Student: The target is a PDZ domain-containing protein from Mesangiospermae.

Target sequence: MKVWAADGLSFAVPIDSIVKIVENFKKNGRVVRPWLGLKMLDLNPMIIAQLKERSSSFPDVKNGVLVPMVTPGSPAERAGFRPGDVVVEFDGKLVESIKEIIDIMGDKVGVPFKVLVKRSNNVTVSLTVIPEEADSSR

Starting antibody Fv, numbered sequentially along each chain: VH: QVELVQSGAEVKKPGESLKISCKGSGYNFTDDFIGWVRQAPGKGLEWMGIIDPEDNIIRYSPSFQGQVTISADKSISTAYLQWSSLKASDTAMYYCATMPILRLVPSYWGQGTLVTVSS VL: DIALTQPASVSGSPGQSITISCTGTSSDVDLINSVSWYQQHPGKAPKLMIYDVSKRASGVSNRFSGSKSGNTASLTISGLQAEDEADYYCSSYIWELTLTVFGGGTKLTVL

This is the structural model for those sequences.
Amino acid sequence: MKVWAADGLSFAVPIDSIVKIVENFKKNGRVVRPWLGLKMLDLNPMIIAQLKERSSSFPDVKNGVLVPMVTPGSPAERAGFRPGDVVVEFDGKLVESIKEIIDIMGDKVGVPFKVLVKRSNNVTVSLTVIPEEADSSR
Amino acid sequence: QVELVQSGAEVKKPGESLKISCKGSGYNFTDDFIGWVRQAPGKGLEWMGIIDPEDNIIRYSPSFQGQVTISADKSISTAYLQWSSLKASDTAMYYCATMPILRLVPSYWGQGTLVTVSS
Amino acid sequence: DIALTQPASVSGSPGQSITISCTGTSSDVDLINSVSWYQQHPGKAPKLMIYDVSKRASGVSNRFSGSKSGNTASLTISGLQAEDEADYYCSSYIWELTLTVFGGGTKLTVL
Repeated sequence: MKVWAADGLSFAVPIDSIVKIVENFKKNGRVVRPWLGLKMLDLNPMIIAQLKERSSSFPDVKNGVLVPMVTPGSPAERAGFRPGDVVVEFDGKLVESIKEIIDIMGDKVGVPFKVLVKRSNNVTVSLTVIPEEADSSR
Repeated sequence: QVELVQSGAEVKKPGESLKISCKGSGYNFTDDFIGWVRQAPGKGLEWMGIIDPEDNIIRYSPSFQGQVTISADKSISTAYLQWSSLKASDTAMYYCATMPILRLVPSYWGQGTLVTVSS
Repeated sequence: DIALTQPASVSGSPGQSITISCTGTSSDVDLINSVSWYQQHPGKAPKLMIYDVSKRASGVSNRFSGSKSGNTASLTISGLQAEDEADYYCSSYIWELTLTVFGGGTKLTVL
């Protein structure tokens, strides 16, 4: 478990809850890395409580995957993802973790996925994202 | 403990390039974002932008988009701020600060790098 | 316009309480939902004092407190001491814009 030391207040957050999606799948003898351009973080009740303290508009969720940052020019940006979104469904399946999203996406590049996000003020938004192949510099 | 150590003061002429550094220690460098802040002499704090050093994803303040380059090298726990052609108006103190992902508030600050640009 | 407005200066005598205000502009962005406060002595880097409106950073005296009401955040320093003489900045983070905003700063003079 890794602890962030910020302003003298430490957060105890498991390392696997703060993971950029980078999964390597082999296809035709080379690594295939689907890329969305999302930074993702698994939510738990402690994290949700802290985010609600900072913003009354933070969506009312029990779990899900927070998107703290969206890469400019990425598939996720083009699909309409915004910083602060909480992914609650991916490809029609309820998700509570980054691992579940990775498992559903697999090595699929160029395949549209329907994604349900909770957004500020409890707005539910349906997005369609098409993963691209990550370049080798990522 | 968490520490950000910045490169030393710089005296430059207009038109010259410059790259200043911010080295983190006492924490896992890629767990936090790094923010950059400018403070012109006798003036307030101005937000410049944020970088995720894990993959070099950058968001600039609109006022600084295209004016500077923010980058990071996670292998040496270092973030950078760079100008291709300095102007006299770039004279300022430049701070880096940690930005914990859950808080996104500048928290631990470097000591600052004074950049002086004059003829 | 996205801005945080602070008075240019405030003053007080040792032992008094003083309050520094930080008011968001009339934009549609609610800048006051989560604010932080920084203390900066001359020639030094800013130091985080208060975050999330009212939470003190580690090692910060309980003489420093924060609050908000409406579109205004406030930093209150009780039992004012000579060492409190510094510049004070409020700040907020806007998720949708990936943007940090600073107030213009307030010079506190201890008389």

Tutor: The structures and outcomes here are computed rather than measured, so every effect on binding is a prediction.

Student: What happens with heavy-chain isoleucine 101 to threonine and light-chain tyrosine 51 to isoleucine?

Tutor: This mutant comes out far behind the starting design in the prediction. Heavy-chain Ile101, in CDR-H3, rests against target Pro68, while light-chain Tyr51, in the framework, has no stable target contact. Threonine may be too small and polar for Pro68, but the mutant cannot be placed reliably, so neither replacement can be singled out.

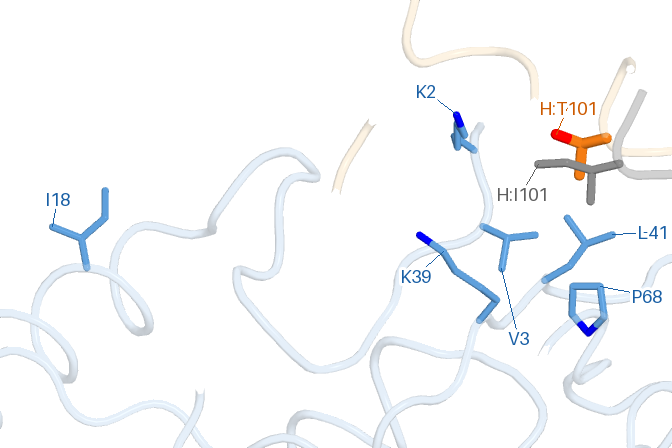
Heavy-chain isoleucine 101 to threonine, old side chain gray and new orange, with target residues including Lys39, Leu41 and Pro68 in blue. These views use one predicted model apiece and draw its polar contacts as dashes; the text counts only contacts that most of the models share.

Student: And heavy-chain tyrosine 108 to leucine with light-chain threonine 98 to glutamate?

Tutor: The calculation strongly disfavors it, so the starting design stays. Heavy-chain Tyr108, in CDR-H3, makes no lasting target contact, and light-chain Thr98, in CDR-L3, grazes target Met69 and Pro83. A charge might suit those nonpolar neighbors poorly, but there is no trustworthy pose to confirm that.

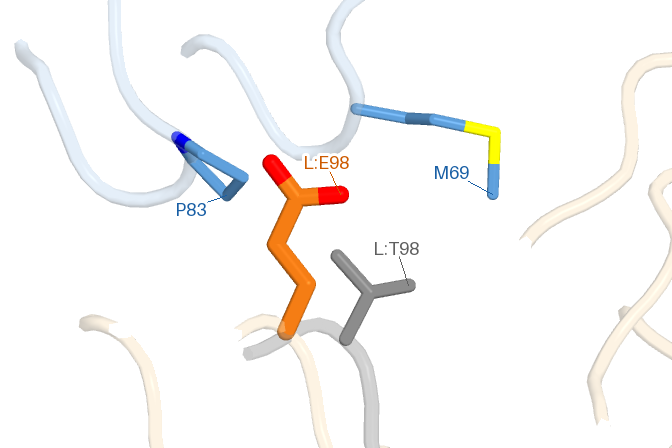
Light-chain threonine 98 to glutamate, with target Met69 and Pro83.

Student: What about light-chain tryptophan 95 to methionine?

Tutor: It comes out ahead in the prediction and becomes the best design so far. In CDR-L3, tryptophan lies against target Pro68 and Pro83, whereas methionine meets Pro83 and Gly84. As the pose shifts, heavy-chain Ile101 reaches target Lys39, light-chain Asp30 hydrogen-bonds to target Ser55, and heavy-chain Arg103 eases away from the similarly charged target Arg54. A flexible nonpolar side chain may let the whole antibody settle better.

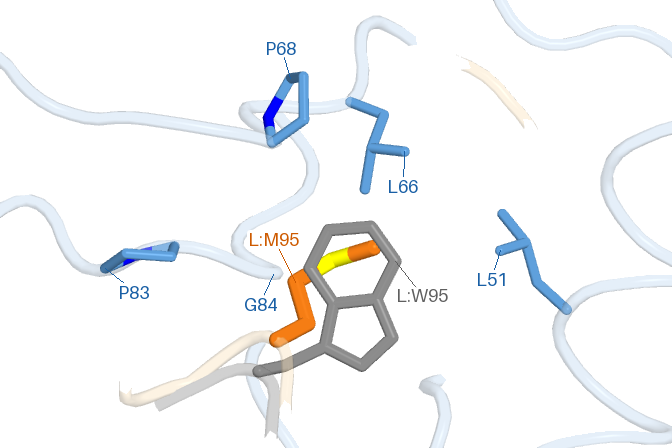
Light-chain tryptophan 95 to methionine, with target Pro68, Pro83 and Gly84.

Student: Suppose light-chain valine 35 to isoleucine is paired with light-chain methionine 95 to tryptophan.

Tutor: That is expected to be a weaker binder than the best design so far. Neither side chain at light-chain 35 holds the target. Tryptophan trades target Gly84 for Pro68, the pose moves, and heavy-chain Ile101 loses target Lys39. This partial reversal supports keeping methionine.

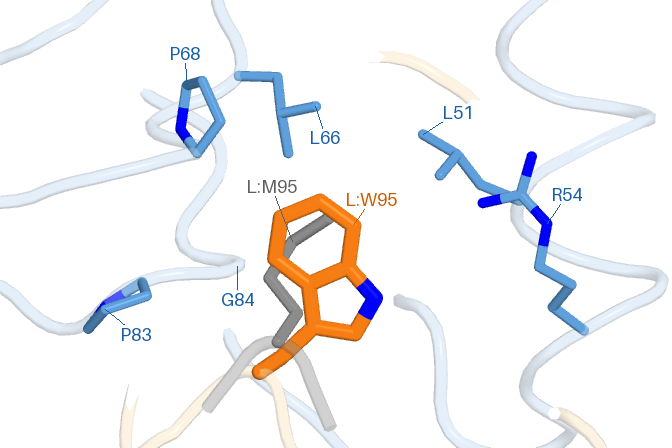
Light-chain methionine 95 to tryptophan, with target Pro68, Pro83 and Gly84.

Student: How do light-chain lysine 55 to arginine and threonine 98 to isoleucine fare?

Tutor: Together they are disfavored by the calculation. The arginine, in CDR-L2, forms a salt bridge with target Glu53 that lysine lacks in the best design so far. The isoleucine keeps threonine's contact with target Met69 and adds Pro83. The pose shifts, but these added contacts do not explain the decline.

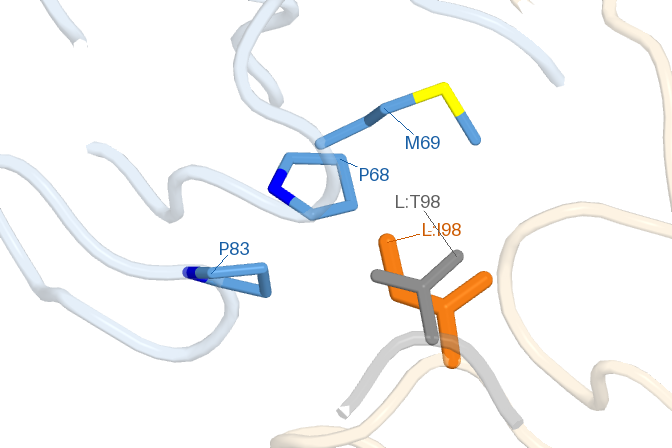
Light-chain threonine 98 to isoleucine, with target Pro68, Met69 and Pro83.

Student: What of heavy-chain isoleucine 57 to threonine with light-chain aspartate 52 to serine?

Tutor: The prediction is about level, and neither is kept. In CDR-H2, threonine preserves the packing against target Met69 and Thr71 and adds a hydrogen bond to Thr71. Serine gives up aspartate's salt bridge with target Arg54, which in the shifted pose also loses light-chain Asn33 but gains a backbone hydrogen bond with heavy-chain Arg103. Gains and losses may cancel.

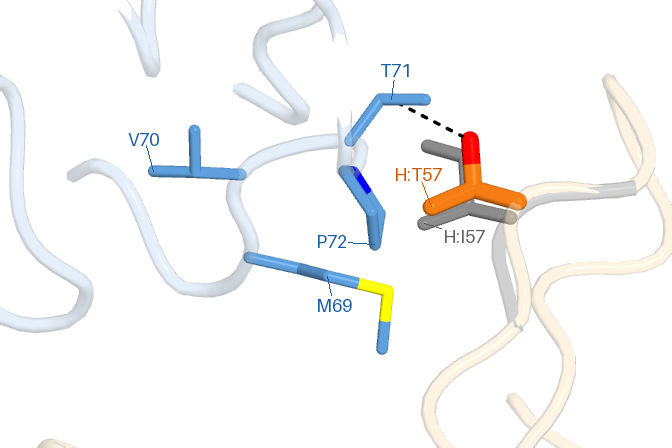
Heavy-chain isoleucine 57 to threonine, with target Met69 and Thr71.

Student: And light-chain valine 35 to methionine alone?

Tutor: The calculation finds little difference, so valine stays. Neither residue at this CDR-L1 position consistently touches the target, which probably explains the indifference.

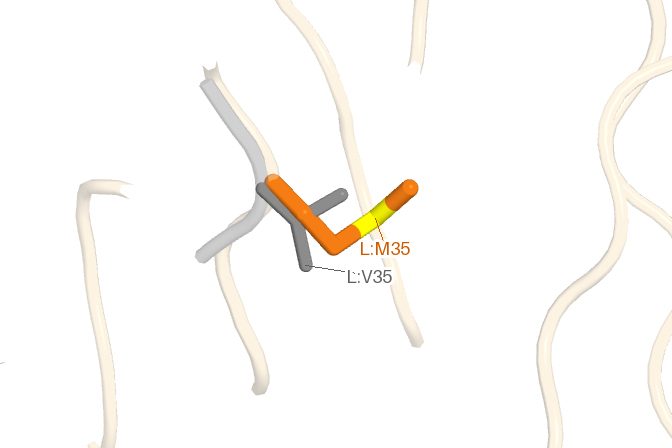
Light-chain valine 35 to methionine, with no target residue near enough to draw.

Student: What follows from heavy-chain isoleucine 101 to proline and arginine 103 to leucine?

Tutor: This mutant falls behind in the prediction. Isoleucine sits against target Lys39 and Pro68, but proline meets target Leu9 instead, in an altered pose. Heavy-chain 103 only brushes the target either way. Target Lys39 also loses heavy-chain Phe33, though it gains a salt bridge with heavy-chain Asp55. Lost packing is a plausible cause, but the two replacements are not separated.

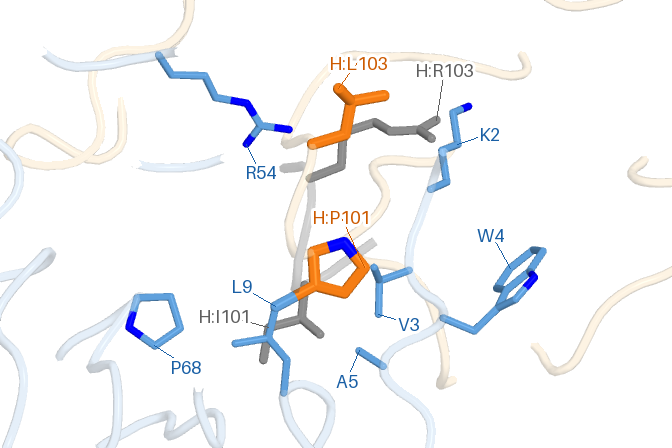
Heavy-chain isoleucine 101 to proline and arginine 103 to leucine, with target Trp4, Leu9, Arg54 and Pro68.

Student: How about heavy-chain isoleucine 57 to leucine with light-chain glutamate 96 to isoleucine?

Tutor: It is expected to bind about as well, and is not carried forward. Leucine covers target Met69 and Thr71 as isoleucine does, fitting their similar size and chemistry. Light-chain 96 stays at the fringe, near target Pro83. Heavy-chain Arg59 loses a hydrogen bond to the backbone of target Val70 without evident net cost.

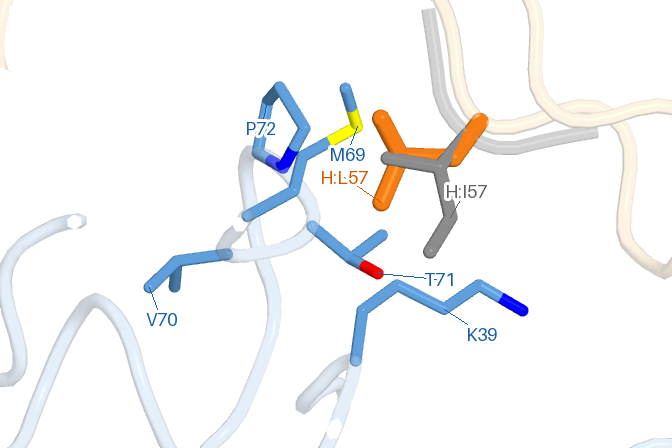
Heavy-chain isoleucine 57 to leucine, with target Lys39, Met69 and Thr71.

Student: What do light-chain aspartate 30 to asparagine and asparagine 33 to glutamine do?

Tutor: They put the mutant far behind in the prediction. In CDR-L1, Asp30 hydrogen-bonds to target Ser55 and Ser56, including the latter's backbone, and asparagine keeps none of this. Light-chain 33 leaves target Arg54 to bond with Ser55 as the pose changes. That new bond apparently cannot replace the carboxylate's network and the Arg54 packing, though either replacement could be responsible.

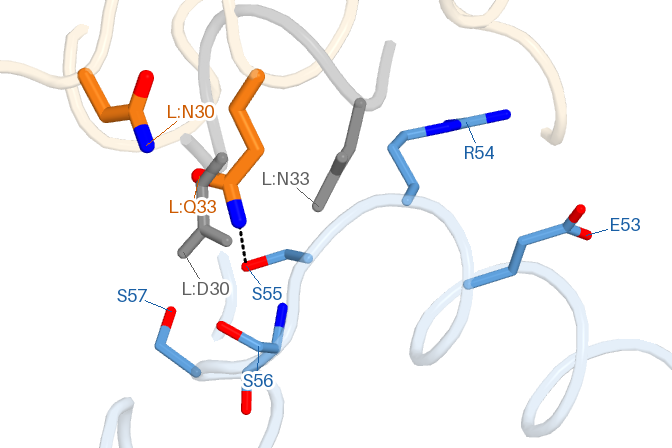
Light-chain aspartate 30 to asparagine and asparagine 33 to glutamine, with target Arg54, Ser55 and Ser56.

Student: And heavy-chain phenylalanine 33 to leucine with heavy-chain aspartate 55 to glutamate?

Tutor: The calculation strongly favors this pair, and both join light-chain Met95 in the best design so far. In CDR-H1, leucine retains phenylalanine's contact with target Met69 but not with Lys39. In CDR-H2, the longer glutamate just reaches target Leu38 and Lys39, where aspartate has no stable contact. Light-chain Met95 gains target Pro68, while heavy-chain Arg59 and Ile101 lose target Val70 and Lys39, respectively. A smaller residue beside Lys39 may ease the fit, but the contacts hardly explain so large a gain, and neither replacement can take sole credit.

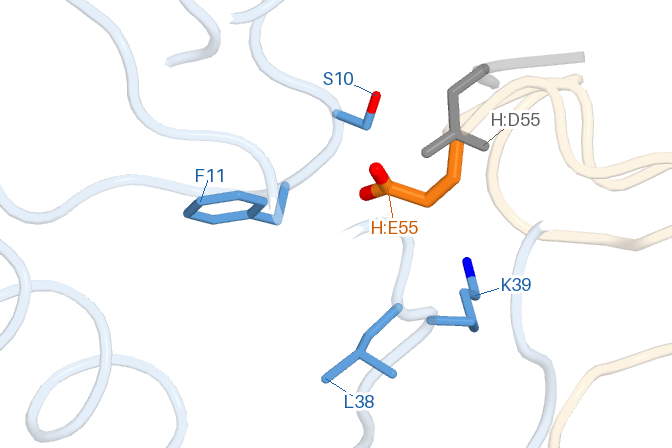
Heavy-chain aspartate 55 to glutamate, with target Leu38 and Lys39.

Student: What happens with heavy-chain glutamate 54 to asparagine and isoleucine 57 to tryptophan?

Tutor: A much weaker binder is expected. Asparagine loses glutamate's salt bridge to target Lys39, and tryptophan keeps target Met69 and Thr71 but drops isoleucine's contact with Lys39. The pose shifts, separating heavy-chain Arg59 from target Pro72 and light-chain Met95 from target Leu66. The lost charge, the added bulk or both could matter.

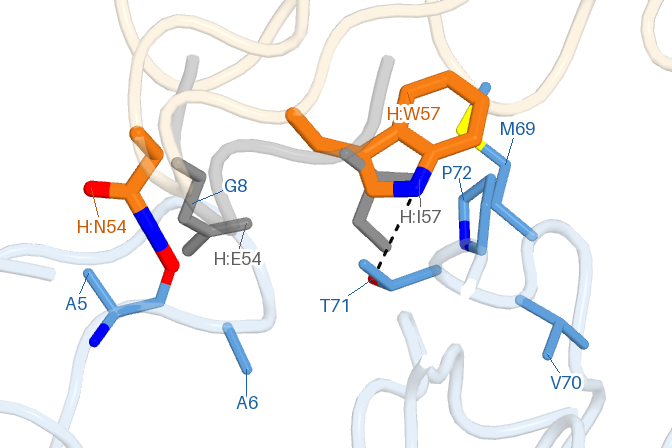
Heavy-chain glutamate 54 to asparagine and isoleucine 57 to tryptophan, with target Met69, Thr71 and Pro72.

Student: What about heavy-chain glutamate 54 to glutamine by itself?

Tutor: It roughly ties in the prediction, and glutamate remains. The salt bridge to target Lys39 becomes a hydrogen bond, and heavy-chain Leu102 loses target Leu41. A neutral polar side chain of the same reach seems sufficient here.

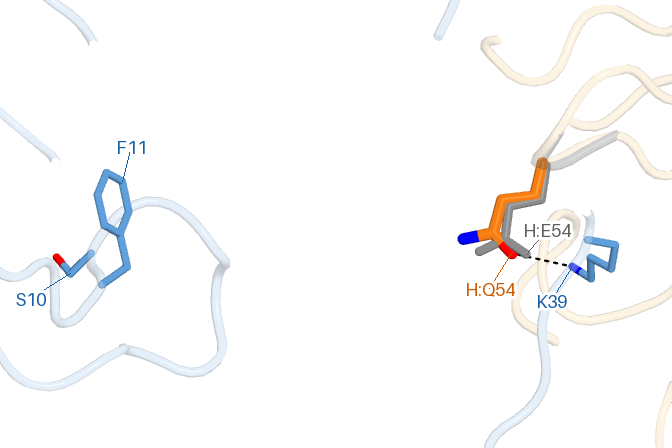
Heavy-chain glutamate 54 to glutamine, with target Ser10, Phe11 and Lys39.

Student: And heavy-chain isoleucine 57 to arginine?

Tutor: The calculation disfavors it. Arginine keeps the packing against target Lys39, Met69 and Thr71, and adds hydrogen bonds to Thr71 and the backbone of target Leu38. However, it brings a positive charge close to Lys39, and that repulsion may outweigh the new bonds.

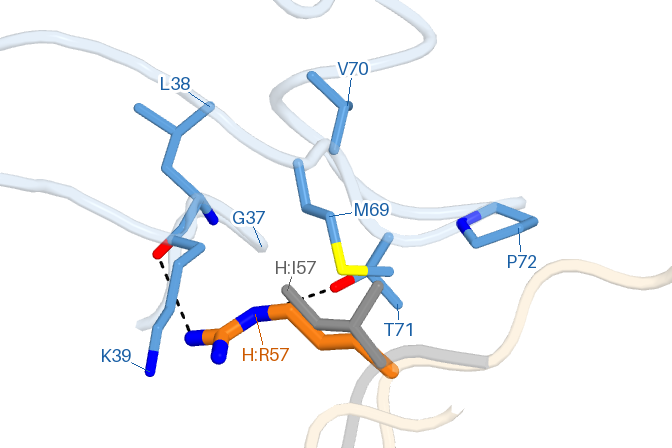
Heavy-chain isoleucine 57 to arginine, with target Leu38, Lys39, Met69 and Thr71.

Student: Suppose heavy-chain glutamate 54 to glutamine comes with heavy-chain isoleucine 57 to phenylalanine.

Tutor: That mutant comes out far behind in the prediction. Both positions leave target Lys39: glutamine merely skims target Arg138, and phenylalanine spreads along target Met69 through Pro72. In the shifted pose, heavy-chain Arg59 loses Pro72, and light-chain Met95 loses target Leu66 and Gly84. Since glutamine alone is tolerated, the aromatic ring is the likelier cause, perhaps by displacing the antibody.

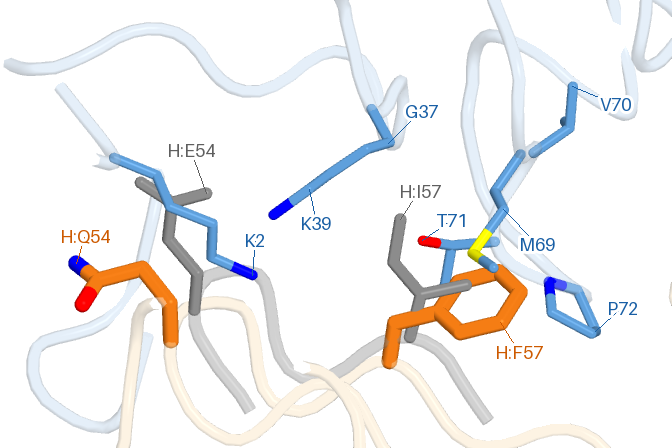
Heavy-chain glutamate 54 to glutamine and isoleucine 57 to phenylalanine, with target Lys39, Met69, Thr71 and Pro72.

Student: How does heavy-chain glutamate 55 to phenylalanine fare?

Tutor: It is expected to be a weaker binder. Glutamate lightly touches target Leu38 and Lys39, while phenylalanine grazes only Lys39, which heavy-chain Ile101 regains. These contacts explain little, though an acid near that lysine may offer an attraction the ring cannot.

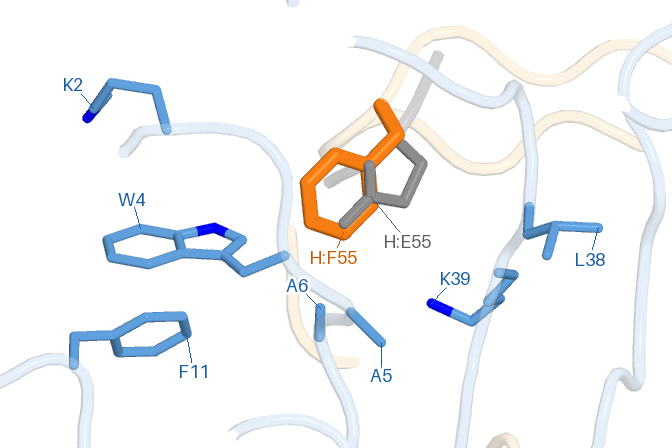
Heavy-chain glutamate 55 to phenylalanine, with target Phe11, Leu38 and Lys39.

Student: And heavy-chain glutamate 55 to phenylalanine together with heavy-chain arginine 103 to leucine?

Tutor: This too is disfavored by the calculation, and neither is kept. Phenylalanine again only grazes target Lys39, and heavy-chain 103 skims target Arg54 as either residue. The outcome resembles that of phenylalanine alone, suggesting that the leucine matters little.

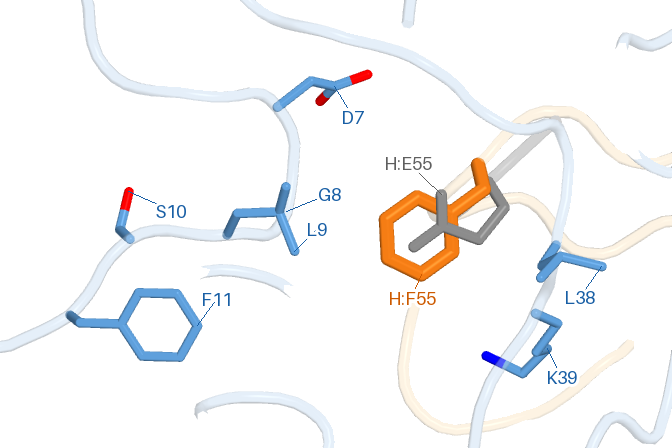
Heavy-chain glutamate 55 to phenylalanine, with target Leu9, Leu38 and Lys39.

Student: Which design is best overall?

Tutor: The one combining light-chain tryptophan 95 to methionine with heavy-chain phenylalanine 33 to leucine and aspartate 55 to glutamate. It comes out far ahead of the start in the prediction, with a confidently modeled interface.

Its sequence: VH: QVELVQSGAEVKKPGESLKISCKGSGYNFTDDLIGWVRQAPGKGLEWMGIIDPEENIIRYSPSFQGQVTISADKSISTAYLQWSSLKASDTAMYYCATMPILRLVPSYWGQGTLVTVSS VL: DIALTQPASVSGSPGQSITISCTGTSSDVDLINSVSWYQQHPGKAPKLMIYDVSKRASGVSNRFSGSKSGNTASLTISGLQAEDEADYYCSSYIMELTLTVFGGGTKLTVL

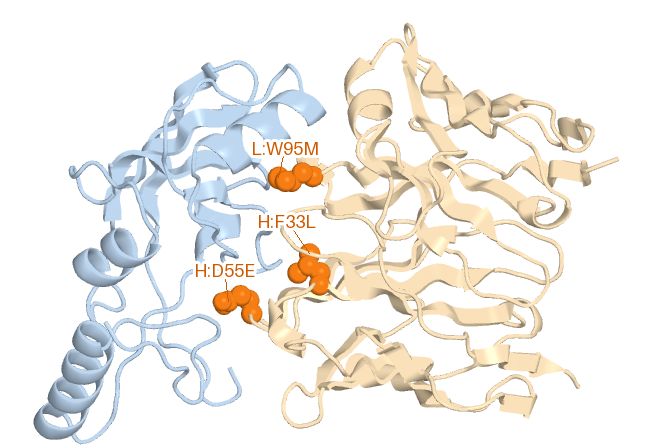
The whole final complex, target pale blue and binder pale orange, with side chains that differ from the start as orange spheres.

Student: So what does this target want from a binder?

Tutor: The predictions favor moderately sized side chains on its nonpolar surface. Flexible light-chain Met95 covers target Leu66, Pro68, Pro83 and Gly84, and heavy-chain Ile101 also meets Pro68. Heavy-chain Leu33 and Ile57 and light-chain Thr98 gather around target Met69, while heavy-chain Leu102 lies against target Leu41 and Ile47.

They also favor acidic or polar partners for the target's basic residues and serines. Heavy-chain Asp52 and Glu54 pair with target Lys39, with glutamine tolerated at 54 and heavy-chain Glu55 nearby. Light-chain Asp52 and Asn33 engage target Arg54, and light-chain Asp30 holds target Ser55 and Ser56.

The calculations argue against tryptophan at light-chain 95, phenylalanine at heavy-chain 55, and arginine or, probably, aromatic rings at heavy-chain 57. Paired replacements also suggest leaving heavy-chain Ile101 and light-chain Asp30 and Asn33 undisturbed.